# Nanobody recognition of a Glutamicibacter DUF664 protein

The target was a DUF664 domain-containing protein from Glutamicibacter.

Target sequence: MHTEIPDLLDALGDSRSLLREAYVDLDEQGFTHRPHPGGPSLQDPLRLAIELELGWCALITHGERAQDTQPSVATASSLTAALQQYALVAAATDALISSLTVFDRRLSVPPTPWTPPGSTWSLRRVIAHLITQTAFQAGQAQTLRAGLAAAASGS

Starting nanobody, numbered sequentially along the chain: QVQLVESGGGSVQAGGSLRLSCAASGNTSDVLVFGWFRQGPGKEREGVASILSRNGYTYYTDSVKGRFTISQDNAKNTIYLQMNSLKPEDTAMYFCAGLSLSGIDGRGIYGKIYWGRGTQVTVSS

The predicted pose of the binder on its target:
């Protein structure tokens, strides 16, 4: 067992906490509000974080079956339901990663603009990717949340 | 296509024990994780414990560690929550939940979340 895996999972947990902070004391109107036509609401960063972890759970569990597919979940009916979805998906991710006994295992990954077809990642690279992408969504969510506060003050 | 039915709730004095059961039926082979959630009076629903279906690995929220144990019986498709050393603050409606990775909706793997109806646990002082 590689000693860095617990530290990386802790860092992933930190990034999830940063995301969740954007939703503290948020009501349903704030959750669904779109300040700009065609732009995001606070629903979007949370949904994307859920789908990120769901996709990697699928890839780890089913291997190459996850390539060329977009993971999704049913749209949550409320902020509370979305947070419950996130808690369950996060628990699944942590349990799945923690249960692996071969930590240098290479996983075939979907191609991206900087990841050519046929690329593989180590488990540590997958966890690092989860950290960076979750932190990105946390930043987007906190910016959207700050915009709600600014709009309320300026009226 | 997965149905979850909880049982085993009831009233008990503080310090007592209860075991909740969650009978799973339908296409349960695609379920990745089962979890127990609870919702107390005037509170939001919170996660309590979860178990990874394929290998039995478990997670617990801090408030129940050492007191609650989640387990599964694959032969019966049943998930259990053994609750020991119960406290009045454990009073809640308890829900079984499952996350499956199944089906392609158009061109992708689709996550589905299933909830049971809940079973009431009441802990009196």
């Amino acid at each position: 067992m590689h000693t860095e895996i617990p530290d990386l999972l802790d860092a992933l947990g930190d990034s999830r906490s940063l995301l969740r902070e954007a939703y503290v004391d948020l009501d349903e109107q704030g959750f669904t509000h779109r300040p700009h036509p065609g732009g995001p609401s606070l629903q979007d960063p949370l949904r994307l974080a859920i789908e990120l972890e769901l996709g990697w759970c699928a890839l780890i569990t089913h291997g190459e079956r996850a390539q060329d597919t977009q993971p999704s979940v049913a749209t949550a009916s409320s902020l509370t339901a979305a947070l419950q979805q996130y808690a369950l998906v996060a628990a699944a991710t942590d349990a799945l990663i923690s249960s692996l006994t071969v930590f240098d295992r290479r996983l075939s990954v979907p191609p991206t603009p900087w990841t050519p077809p046929g690329s593989t990642w180590s488990l540590r690279r997958v966890i690092a990717h989860l950290i960076t992408q979750t932190a990105f969504q946390a930043g987007q969510a906190q910016t959207l949340r700050a915009g709600l506060a600014a709009a309320a003050s300026g009226s | 296509q997965v149905q979850l039915v909880e049982s085993g709730g009831g009233s008990v004095q503080a310090g007592g024990s209860l075991r909740l059961s969650c009978a799973a039926s339908g296409n349960t082979s695609d379920v990745l994780v089962f979890g127990w959630f609870r919702q107390g009076p005037g509170k939001e629903r919170e996660g309590v414990a979860s178990i990874l279906s394929r290998n039995g690995y478990t997670y617990y929220t801090d408030s129940v560690k050492g007191r609650f144990t989640i387990s599964q019986d694959n032969a019966k498709n049943t998930i259990y929550l053994q609750m020991n050393s119960l406290k009045p603050e454990d009073t809640a409606m308890y829900f079984c939940a499952g996350l499956s990775l199944s089906g392609i909706d158009g061109r992708g793997i689709y996550g589905k979340i299933y909830w049971g109806r809940g079973t009431q646990v009441t802990v009196s002082s």

Every structure and outcome described here came from computation, and nothing was measured.

## CDR2 and CDR3 against the target

The first round, L52P, was predicted to be harmful. In CDR2, Leu52 had rested on Ala95 and Leu96 of a target helix, whereas the proline variant could not be placed reliably. Proline probably shortened the hydrophobic reach and may have distorted the backbone. The starting nanobody remained the parent sequence.

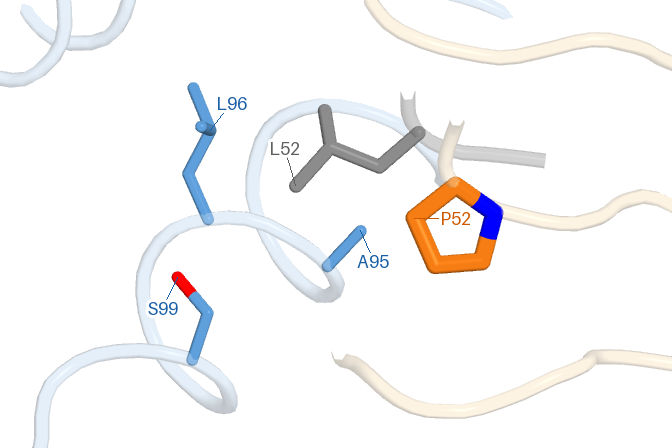
L52P, with the old side chain in gray, the new one in orange and target Ala95, Leu96 and Ser99 in blue. The close-ups each come from a single predicted structure, whose polar contacts are dashed; the text counts only contacts that most of the models share.

Round 2 paired D105G with I109V in CDR3 and was computed to be highly favorable, so both entered the parent sequence. Asp105 had lacked a steady partner, and glycine only grazed target Arg65. Val109 kept isoleucine's contact with target Ala58, exchanged Ala66 for Thr69 and Pro71, and hydrogen-bonded through its backbone to Gln70 as well as Ser72. Binder Phe37, Tyr59 and Ile104 also gained contacts with target Ala91, Ser98 and His62, respectively. The smaller residues may have let the loop settle against the target's strand, although neither could be credited alone.

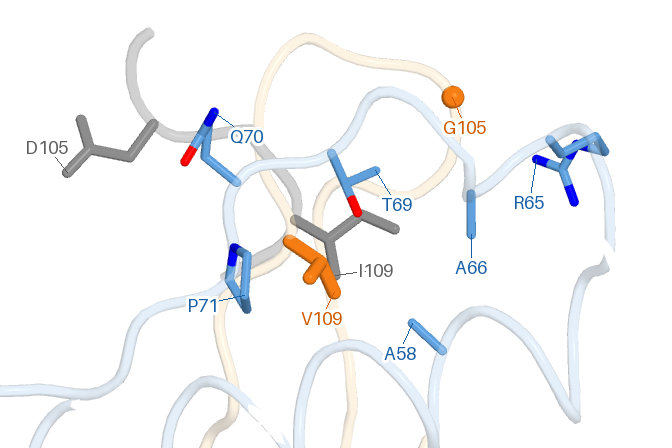
I109V and D105G with target Ala58, Arg65, Ala66, Thr69, Gln70 and Pro71.

Y59N, in round 3, was predicted to be deleterious and was dropped. The CDR2 tyrosine had covered target Asp94, Ala95 and Ser98, which asparagine scarcely reached. Binder Leu32 also lost target Thr61, and binder Phe37 lost target Ala91, suggesting that the broad ring helped seat the nanobody.

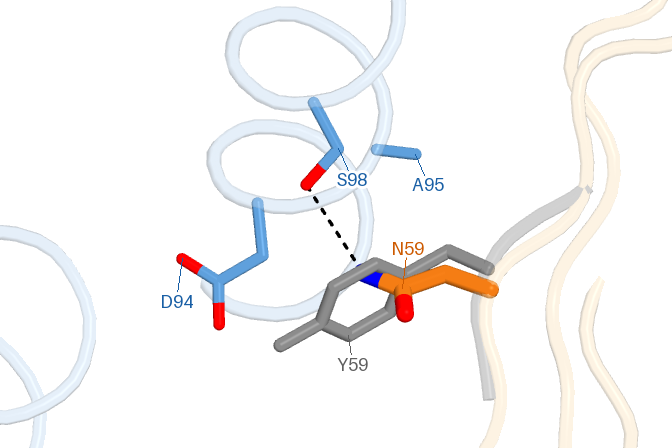
Y59N beside target Asp94, Ala95 and Ser98.

## CDR1 and the loop along the target's strand

Round 4 combined V33M and Y110F, a pair predicted to be very harmful. Val33 of CDR1 had met target Ala92, while Tyr110 of CDR3 had lain along target Ser72, Val73 and Ala74, hydrogen-bonding to the Ala74 backbone. No dependable complex emerged. Crowding by methionine, loss of the tyrosine hydroxyl or both could have been responsible.

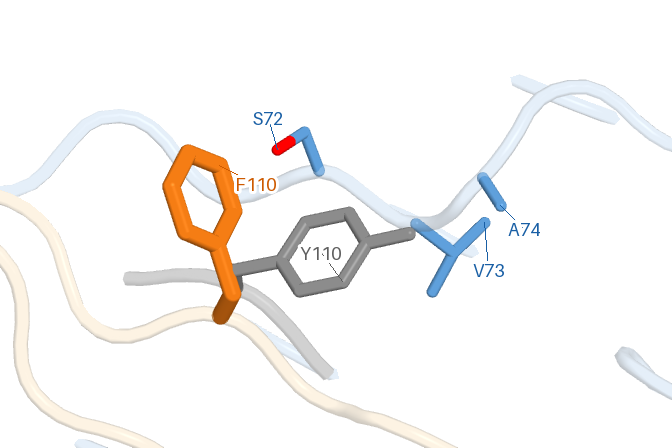
Y110F laid onto the earlier design's pose, with target Ser72, Val73 and Ala74.

In round 5, G106Q was computed to be strongly unfavorable. The CDR3 glycine had brushed target Thr69, and glutamine found no lasting partner. Binder Phe37 and Tyr59 lost their contacts with target Ala91 and Ser98. The loop may have needed a backbone conformation that glycine adopts more easily.

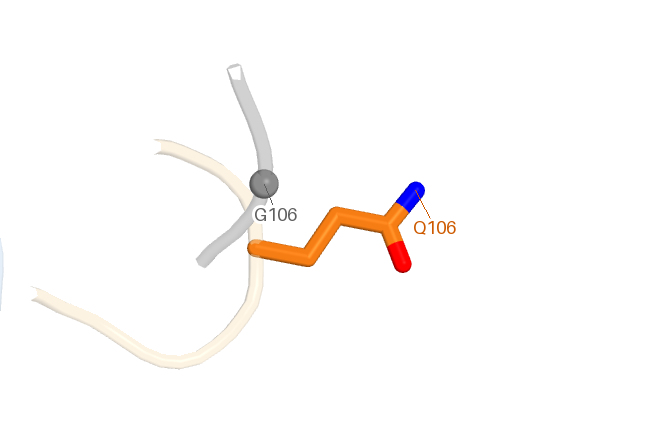
The G106Q substitution in the binder.

G108R was predicted to be beneficial in round 6 and joined the parent sequence. Where glycine had only skimmed target Thr69 and Gln70, arginine packed against Gln70. Its long side chain plausibly added contact surface beside the paired backbones, and no salt bridge appeared.

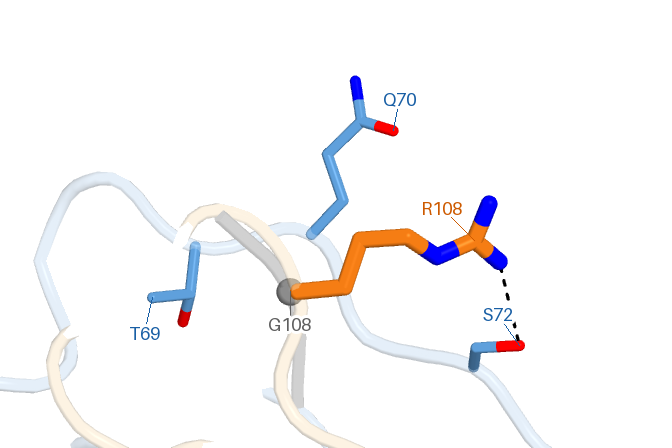
G108R near target Thr69, Gln70 and Ser72.

Round 7 brought L99N together with the reversion G105D, and the prediction was severely deleterious. Binder Leu99 had bridged target Leu54 and Leu88, and Gly105 by now shared a backbone hydrogen bond with target Arg65. The variant had no reliable binding mode. A polar amide between leucines was a likely cost, but it could not be separated from the loss of glycine.

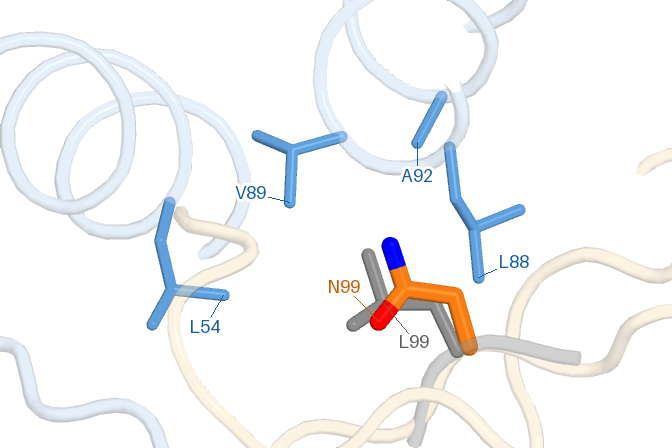
L99N superimposed on the earlier design's pose, with target Leu54, Leu88, Val89 and Ala92.

On its own in round 8, V33W was predicted to be very harmful. Valine had fitted against target Ala92, and with tryptophan the nanobody's placement became uncertain. Limited room against the helix would explain this and would also fit the earlier methionine variant.

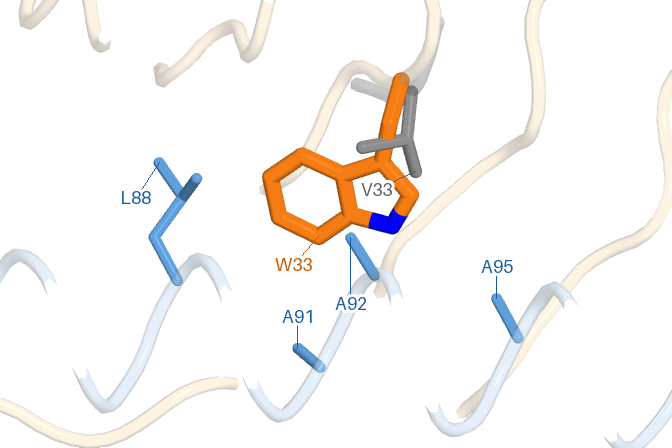
V33W facing target Leu88, Ala91, Ala92 and Ala95.

R107Q, in round 9, was predicted to be neutral, and the parent sequence kept arginine. Both residues made the same backbone hydrogen bond to target Gln70, so this CDR3 position seemed to contribute through its main chain.

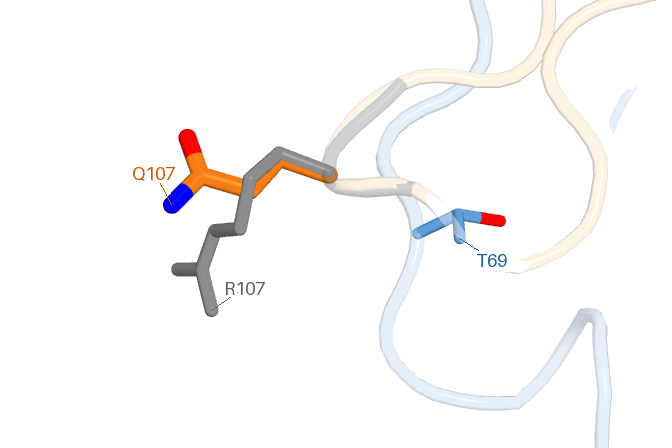
R107Q with target Thr69.

## Side chains on the helical face

Round 10 introduced Y57R, which was computed to be highly unfavorable. Tyr57 of CDR2 had lain against target Ser98 and Ser99 and hydrogen-bonded to the Ser98 backbone. Arginine retained only Ser99, and binder Tyr59 lost Ser98 too, although binder Leu99 gained target Val89. A flexible, charged chain apparently could not replace the ring and its well-placed hydroxyl.

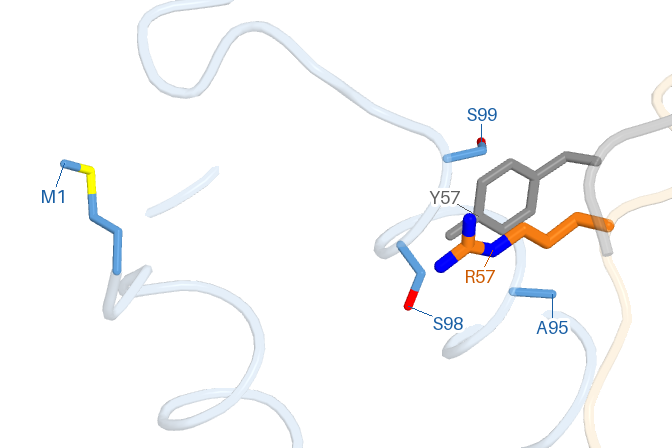
Y57R among target Met1, Ala95, Ser98 and Ser99.

In round 11, L32F was predicted to be helpful and was carried forward. The CDR1 leucine had touched target Thr61 and Leu96. Phenylalanine kept Leu96 and traded Thr61 for Cys57 and Ala92, while binder Leu99 picked up target Val89. The ring probably filled the nonpolar space between the helices more completely.

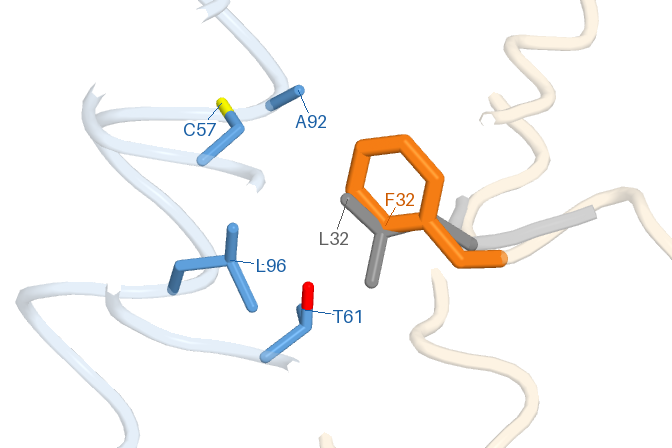
L32F with target Cys57, Thr61, Ala92 and Leu96.

F32Y and Y59F together, in round 12, were predicted to be strongly deleterious. Tyr32 kept target Cys57 and Ala92 but exchanged Leu96 for Thr61, and Phe59 held target Ala95 while losing Asp94 and Ser98. Binder Leu101 also parted from target Leu54 and Ala58, as did binder Ile104 from target Arg65. Adding a hydroxyl in a nonpolar site or removing one beside polar residues might each have unsettled the fit.

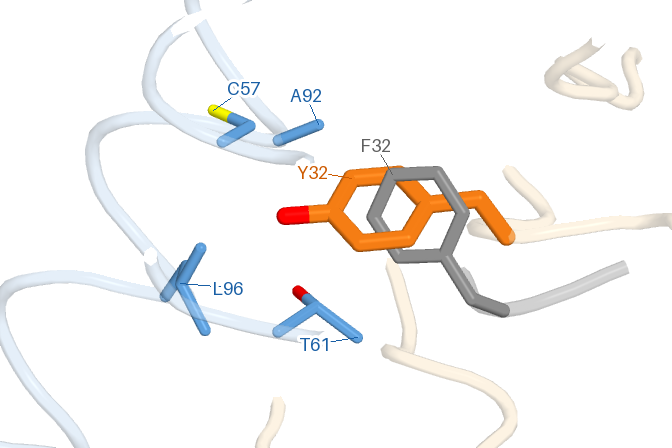
F32Y with target Cys57, Thr61, Ala92 and Leu96.

The prediction for I113L, in round 13, was very harmful. Ile113 of CDR3 had leaned on target Gln85 and Leu88, yet its isomer yielded no trustworthy complex. Since both are similarly hydrophobic, shape or backbone preference was the likelier cause.

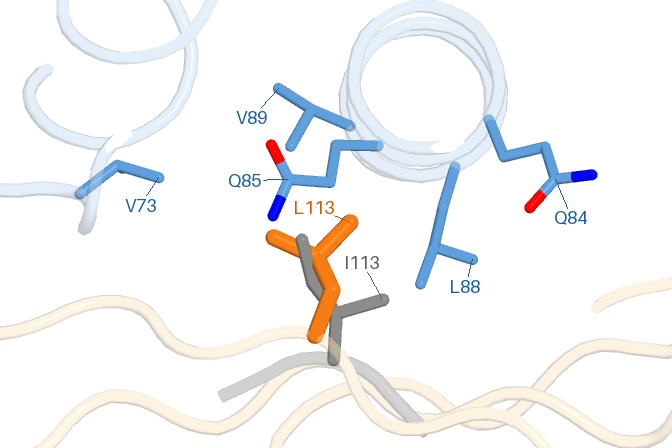
I113L near target Val73, Gln84, Gln85, Leu88 and Val89.

Round 14 joined L101T to I104Y and was computed to be markedly unfavorable. In CDR3, Leu101 had contacted target Leu54 and Ala58, and Ile104 had met target His62 and Arg65. The variant could not be positioned with confidence. Threonine may have offered too little nonpolar surface, or tyrosine too much bulk.

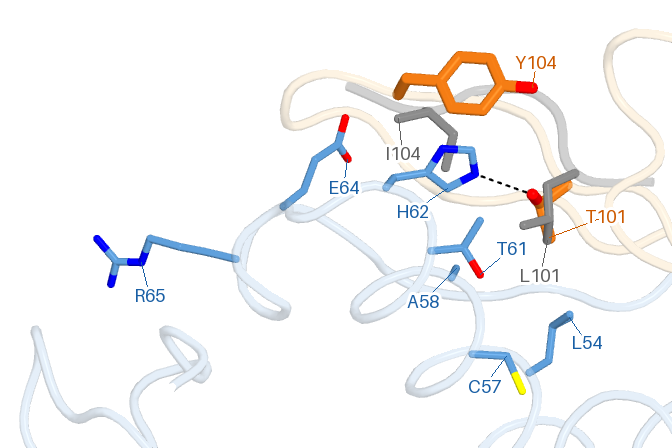
L101T and I104Y with target Leu54, Cys57, Ala58, Thr61, His62, Glu64 and Arg65.

## Along CDR3 and across to CDR2

R107S was predicted to be harmless in round 15, but brought no clear gain and was not retained. The backbone hydrogen bond to target Gln70 persisted, and binder Arg108 added a contact with target Ser72. As with glutamine, side-chain identity seemed to matter little.

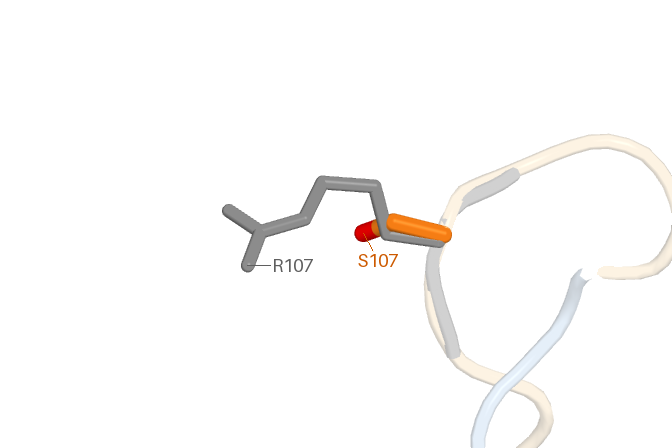
The R107S substitution in the binder.

Round 16, I113A, was computed to be favorable and supplied the next parent sequence. Alanine hardly reached target Gln85 and Leu88, binder Leu99 lost target Leu54, and binder Gly105 lost its hydrogen bond to target Arg65. These losses did not explain the gain. Conceivably the site was cramped, accommodating alanine easily, isoleucine tolerably and leucine poorly.

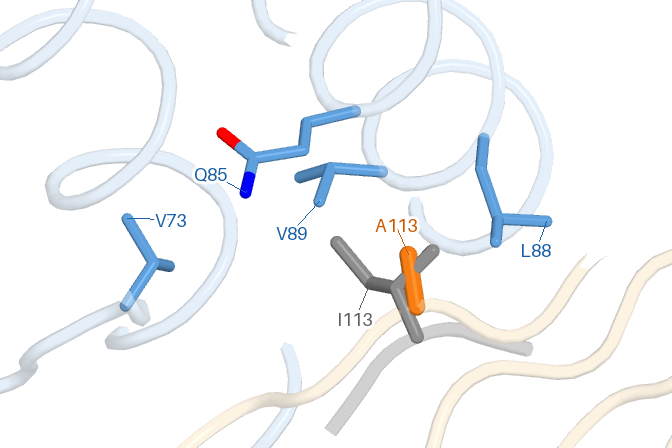
I113A near target Val73, Gln85, Leu88 and Val89.

In round 17, Y57F with L101Y was predicted to be highly deleterious. Phe57 kept target Ser98 and Ser99 and added Ala95, but lost the hydrogen bond to Ser98. Tyr101 extended leucine's packing to target Cys57 and His62 and hydrogen-bonded to the backbone of Leu54, Cys57 and Ala58. The missing hydroxyl at binder position 57 or strain from the larger residue at 101 may have outweighed these additions.

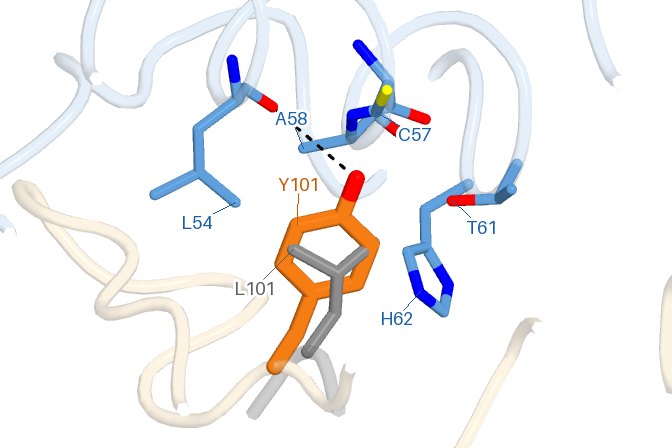
L101Y against target Leu54, Cys57, Ala58, Thr61 and His62.

## The interface as a whole

The best design, from round 16, carried L32F, D105G, G108R, I109V and I113A. It was computed to be far more favorable than the start, with a confidently predicted interface.

Final sequence: QVQLVESGGGSVQAGGSLRLSCAASGNTSDVFVFGWFRQGPGKEREGVASILSRNGYTYYTDSVKGRFTISQDNAKNTIYLQMNSLKPEDTAMYFCAGLSLSGIGGRRVYGKAYWGRGTQVTVSS

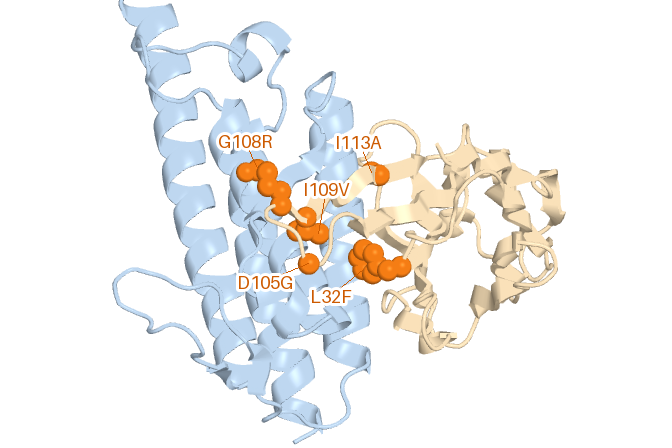
The final complex, with the target in pale blue, the binder in pale orange and side chains that differ from the start as orange spheres.

On the target's helices, the predictions favored hydrophobic side chains of fitting size: binder Phe32 against Cys57, Ala92 and Leu96, and binder Leu52 against Ala95 and Leu96. Binder Leu99, Leu101 and Ile104 extended this surface, though they were varied only in paired substitutions, and the untested framework residues Phe37 and Trp115 helped cover target Leu88. Tyrosines at binder positions 57 and 59 suited the more polar patch around target Asp94, Ser98 and Ser99.

Along the target's strand, the predictions favored backbone pairing of binder residues 107, 109 and 111 with Gln70 and Ser72. This went with glycine at 106, arginine at 108 and the Gly105 and Val109 pair, while position 107 accepted arginine, glutamine or serine. Nearby, alanine was preferred at 113.

The predictions argued against a bulky residue at binder position 33, proline at 52, arginine at 57, asparagine at 59, glutamine at 106 and leucine at 113. Overall, they appeared to reward a close match of shape more than added contacts alone.